# Design review: a nanobody against a Proteus mirabilis tail fiber assembly protein

Target, the tail fiber assembly protein: MIESIKNIRQHREIPLSKGVECEVKFSEFDSFIPYFALSDDCELLGREVYQHCLSGYYGDILPPLPLTNEELVAIEKNTQQTLLQEALHNIILLKDAQDGGYIEPEDIPRLIAWQKYRYELTKVDFSTYPNIQWPKKPE

Starting nanobody: QVQLVESGGGLVQAGDSLRLSCAASGRTDSIFFMGWFRQAPGKERERVASINLKGGIIDYADSVKGRFTISRDNAKRTLYLQMNTLKPEDTAVYYCAAVDYSAKAYWGQGTQVTVSS

The site centred on target residues F26 to F36. Strand residues F26, I33, P34 and Y35 formed a hydrophobic surface with loop residue F29 and helix residue L45, accompanied by the acidic E28, D30, D41 and E43. The nanobody met it with all three binding loops (CDR1, CDR2 and CDR3) and with framework residues F37, R45 and W107.

Numbering runs sequentially along each chain and follows no antibody scheme. All structures and binding effects described here were computed, and none was measured.

## CDR2 and CDR3 around target P34 and E43

The first step was L53W/Y101N. In CDR2, L53 had no stable contact with the target, while Y101 in CDR3 rested against target E43. Predicted binding was much stronger, and this became the best design so far.

W53 also made no lasting contact, and N101 still met E43. Elsewhere, binder I57 settled against target Y35 and F36 and binder D59 against target P34, while binder R45 lost its salt bridge to target D30. A better seating of CDR2 may explain the gain, but neither swap can be credited alone.

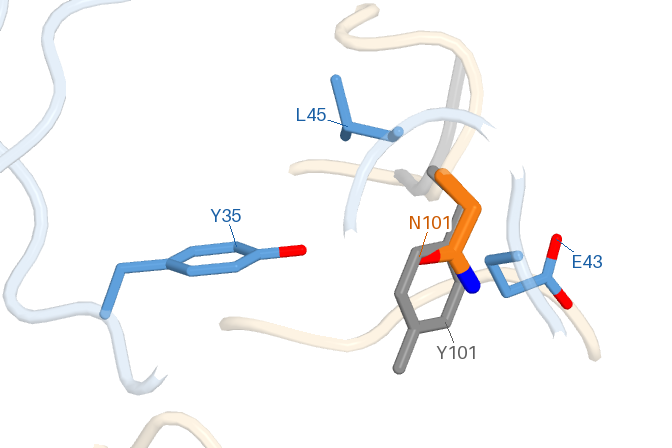
Y101N is shown near target Y35, E43 and L45, with the old side chain gray, the new one orange and target residues blue. Dashes in these pictures mark polar contacts in a single prediction; the text goes by what most predictions agree on, which may be fewer bonds.

Next, D59L put a leucine in place of the CDR2 aspartate lying against target P34. It scored far below the best design so far, with no reliable bound arrangement. Leucine would seem a natural partner for a proline ring, so the contact does not explain the loss.

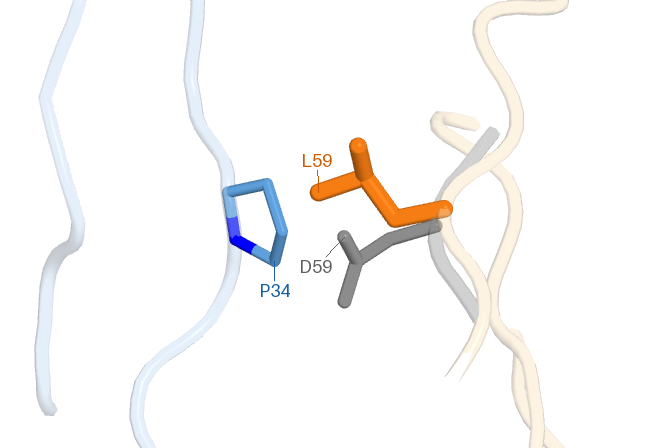
D59L is shown beside target P34, with the variant laid onto the earlier design's pose.

## The loops over target F26 to F36

F33G/D59E removed the CDR1 ring that covered target F29 and I33 and lengthened the acid beside target P34. The pair was predicted to be strongly deleterious and was dropped. The nanobody could not be placed with confidence. Glycine probably left a hydrophobic gap, although the glutamate may have contributed.

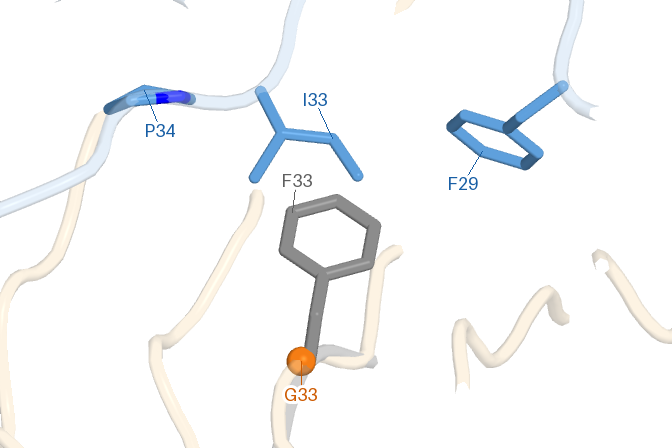
F33G is overlaid on the earlier design's pose, with target F29, I33 and P34.

In CDR3, V99T/A103K changed a valine touching target F29 and I33 and an alanine touching target F26 and L45. This variant came out far behind in the prediction, and its position on the target was uncertain. Both swaps brought polar groups to nonpolar contacts, and lysine added bulk, so either could have been responsible.

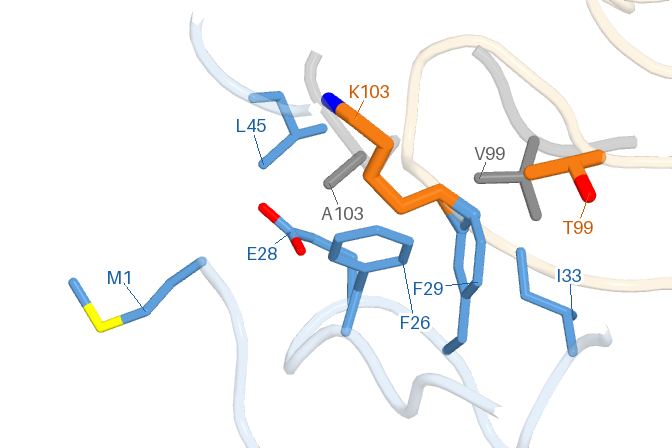
V99T/A103K is shown with target M1, F26, E28, F29, I33 and L45.

D59Y/D100A replaced two binder acids, D59 against target P34 and the CDR3 residue D100, which only grazed target L45. Predicted binding was much weaker, and no dependable complex emerged. Removing negative charge near an acidic site was evidently no guarantee of a gain, perhaps because one of these aspartates supported the nanobody's own shape.

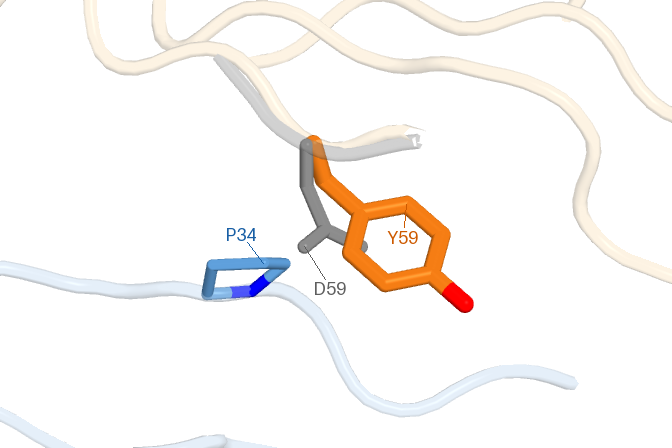
D59Y is superimposed on the earlier design's pose next to target P34.

F33L/D100E exchanged the ring over target F29 and I33 for an aliphatic side chain and extended the acid near target L45. The design was predicted to bind far worse, without a trustworthy pose. Leucine may have lacked the broad face of phenylalanine, though its effect was not separated from that of D100E.

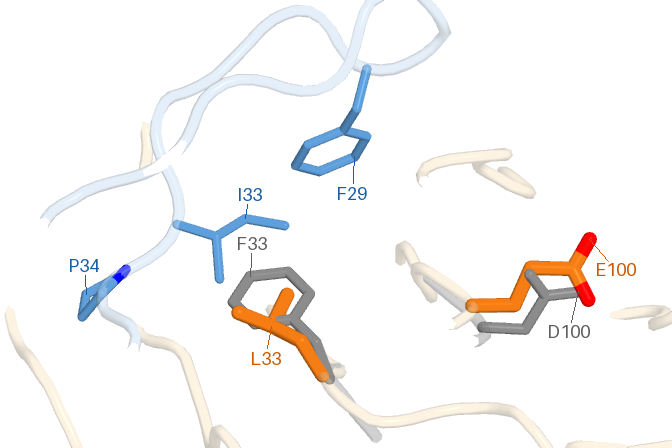
F33L/D100E is laid onto the earlier design's pose, with target F29, I33 and P34.

F33V/K104E put a small branched residue in place of the same ring and reversed the charge of a CDR3 lysine that brushed target E28. It scored far below the best design so far, and its contacts could not be assigned. Lost coverage of target F29 and I33 and repulsion from E28 were both plausible causes.

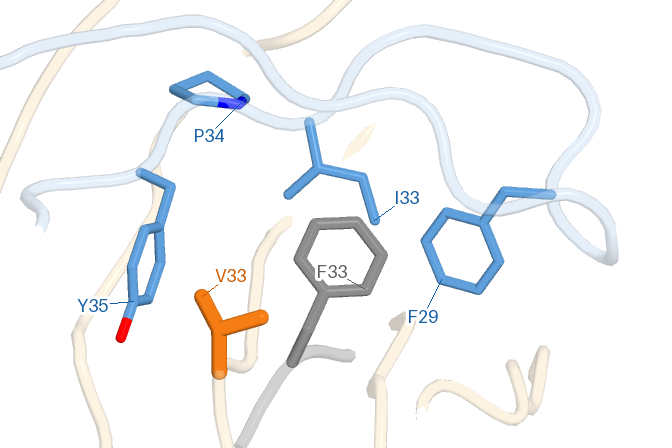
F33V is shown with target F29, I33, P34 and Y35.

In CDR2, S50N/I57N changed a serine that lightly touched target P34 and an isoleucine lying across target P34, Y35 and F36. The prediction put it far behind, with no well-defined binding mode. N57 may have been too polar for that strand, or N50 too large for its space.

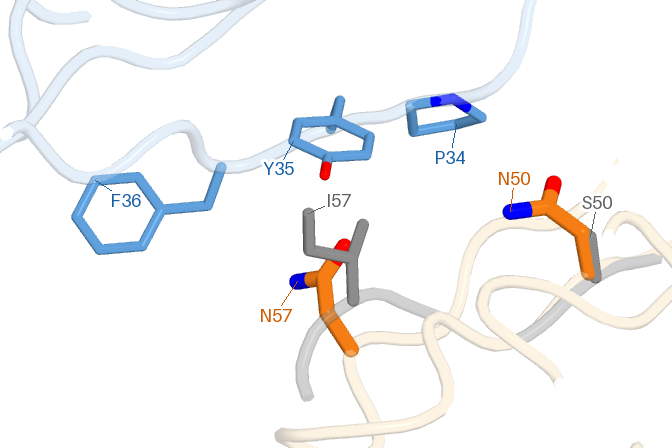
S50N/I57N is overlaid on the earlier design's pose beside target P34, Y35 and F36.

F33R/A103D placed charges where binder F33 had met target F29 and I33 and binder A103 had met target F26 and L45. Predicted binding was far weaker, leaving L53W/Y101N as the best design so far. No convincing complex was found. Burying either charge would probably be costly, even with target acids nearby to attract the arginine.

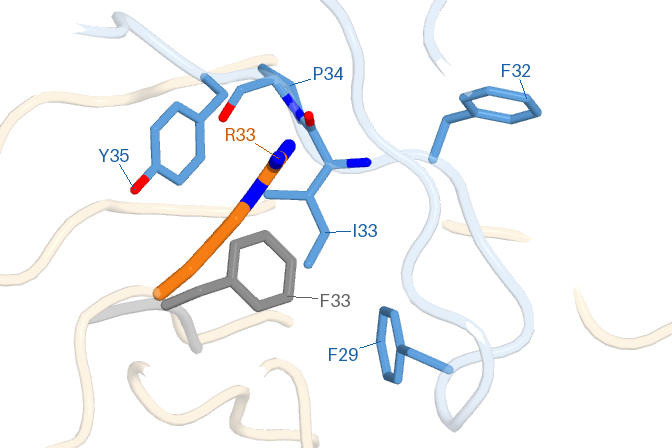
F33R is laid onto the earlier design's pose among the target's F29, F32, I33, P34 and Y35.

## CDR3 beside target E28 and CDR2 beside target F36

K104R, on its own, changed the lysine that skimmed target E28 while preserving its charge. The swap was predicted to be neutral and was not kept at this step. Arginine made equally slight contact, although the backbone of binder A105 gained a hydrogen bond to E28. The side chain probably remained largely in solvent.

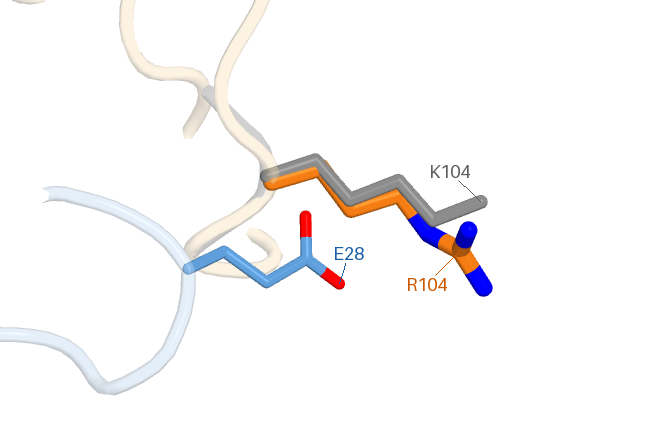
K104R is shown next to target E28.

K104Y replaced the same lysine near target E28 with an uncharged aromatic residue. It scored about level with the best design so far and was set aside. The tyrosine did lie against E28, suggesting that neither closer packing nor a positive charge mattered much here.

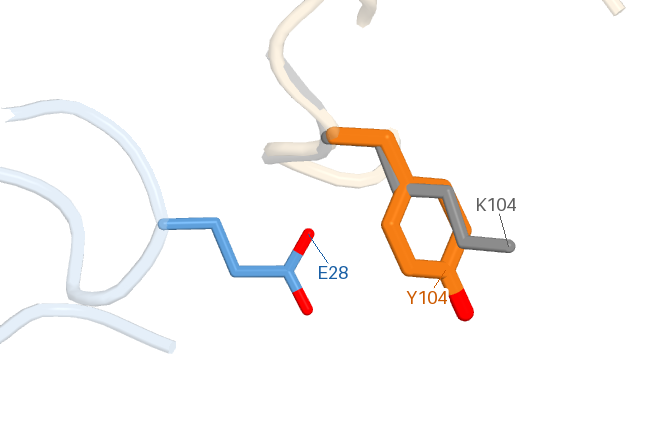
K104Y is shown next to target E28.

I57V/K104R shortened the isoleucine on target P34, Y35 and F36 and again put arginine near target E28. The pair came out ahead in the prediction, and both swaps were carried forward.

V57 had no persistent target contact, and R104 still only brushed E28. Binder K54 gained a backbone-to-backbone hydrogen bond with target F36, and binder A105 gained its backbone bond to E28. Binder F37 lost contact with target S31, as did binder D59 with target P34. Since K104R alone had been neutral, the gain probably came from I57V or the combination, perhaps because valine let the CDR2 backbone approach the strand.

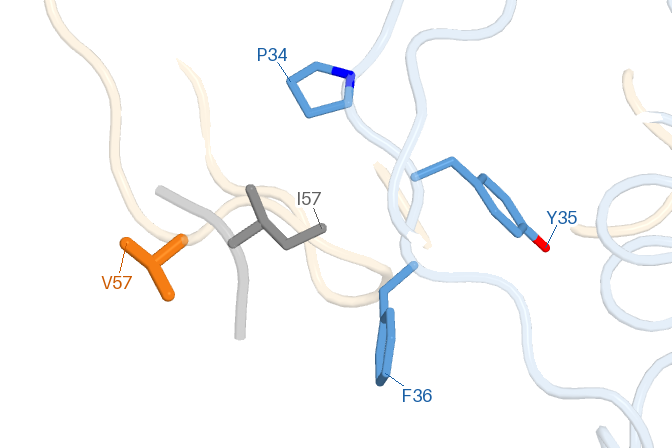
I57V is shown with target P34, Y35 and F36.

## The loops around target Y35

N52V replaced the CDR2 asparagine that formed a hydrogen bond with the backbone of target P34. The variant was predicted to bind much worse and was dropped. Valine rested on P34, but its side chain could not form that bond. Binder K54 lost both its packing against target Y35 and its backbone bond to target F36, although binder F32 gained contact with target L45. The asparagine probably held the loop in register with the strand.

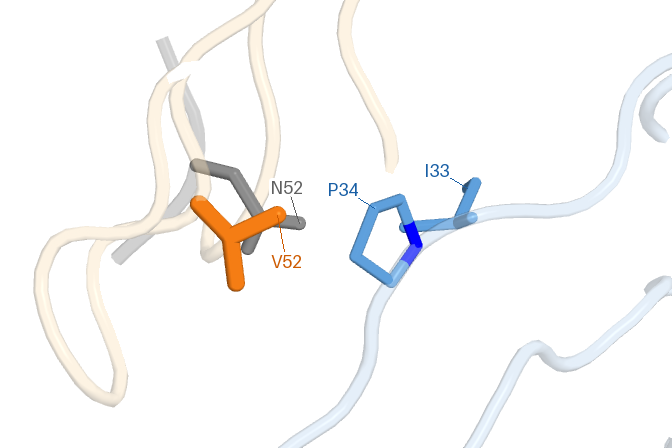
N52V is shown with target I33 and P34.

In CDR1, F32L changed the ring that lay against target F26 and Y35. This single swap was predicted to be strongly deleterious, and the bound position became uncertain. Hydrophobicity alone seemed insufficient, with the aromatic partners likely favoring the size and flat shape of phenylalanine.

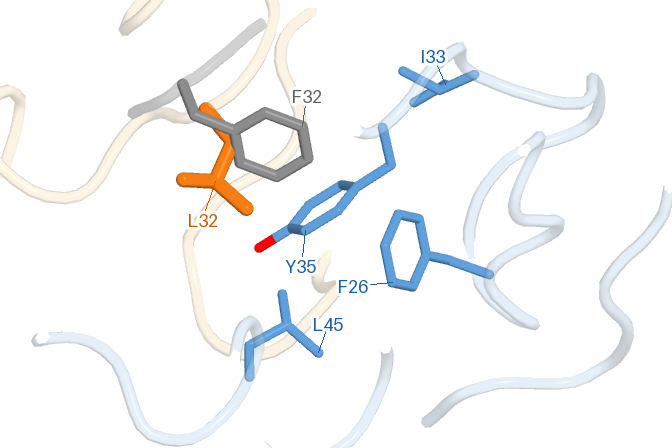
F32L is overlaid on the earlier design's pose, with target F26, I33, Y35 and L45.

N101P put proline at the CDR3 position touching target E43. It scored far below the best design so far and gave no reliable complex. Tyrosine and asparagine had both been accommodated here, so proline's restricted backbone or missing amide hydrogen may have distorted the loop.

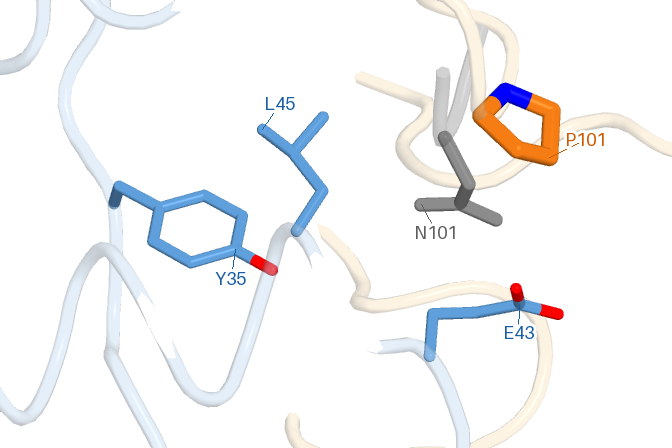
N101P is shown with target Y35, E43 and L45.

G55F added an aromatic side chain to a CDR2 glycine that had only glancing contact with target P34, Y35 and F36. Predicted binding was stronger, and the swap was kept. The ring packed against those residues and reached target E21. This added burial apparently outweighed the loss of the backbone bond between binder K54 and target F36.

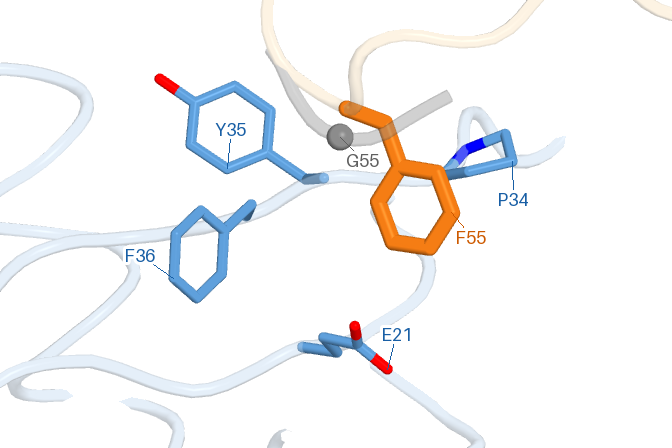
G55F is shown with target E21, P34, Y35 and F36.

## The whole interface

The best design overall carried L53W/G55F/I57V/Y101N/K104R: QVQLVESGGGLVQAGDSLRLSCAASGRTDSIFFMGWFRQAPGKERERVASINWKFGVIDYADSVKGRFTISRDNAKRTLYLQMNTLKPEDTAVYYCAAVDNSARAYWGQGTQVTVSS

Its predicted binding was much stronger than that of the starting nanobody, with moderate confidence in the modelled interface.

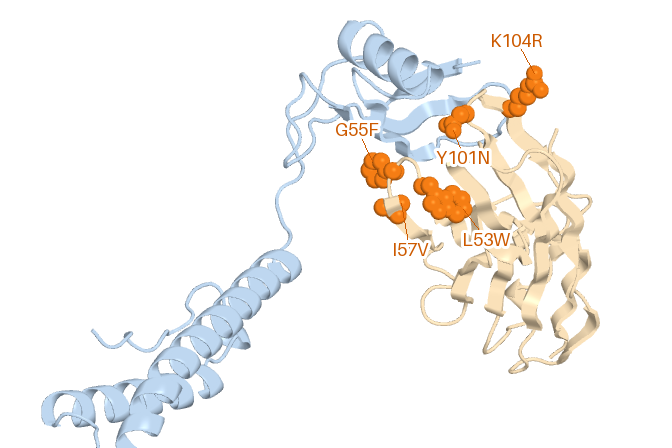
The final complex is shown with the target pale blue, the binder pale orange and the side chains that differ from the start as orange spheres.

The predictions favored aromatic coverage of the target's hydrophobic surface, with binder F32 on target F26 and Y35, binder F33 on target F29 and I33, and binder F55 along target P34 to F36. Binder F37, A97, V99, A105 and W107 surrounded target F29, and the small binder A103 fitted against target F26 and L45. Single swaps supported the rings at 32 and 55. Evidence at 33, 99 and 103 came only from pairs, and the other positions named here were never varied.

Among polar contacts, the predictions favored binder N52 bonded to the backbone of target P34. The best design also had salt bridges from binder R45 to target D30 and from binder K54 to target D41, neither tested directly. Binder position 104 accepted lysine, arginine or tyrosine, and valine was preferred to isoleucine at 57 alongside R104.

On the binder, the predictions argued against leucine at 32, valine at 52 and proline at 101. Every variant that replaced F33 or D59, or put a charge at 103, also fell far behind. They favored keeping the hydrophobic centre intact and adding nonpolar contact where CDR2 had room beside the target strand.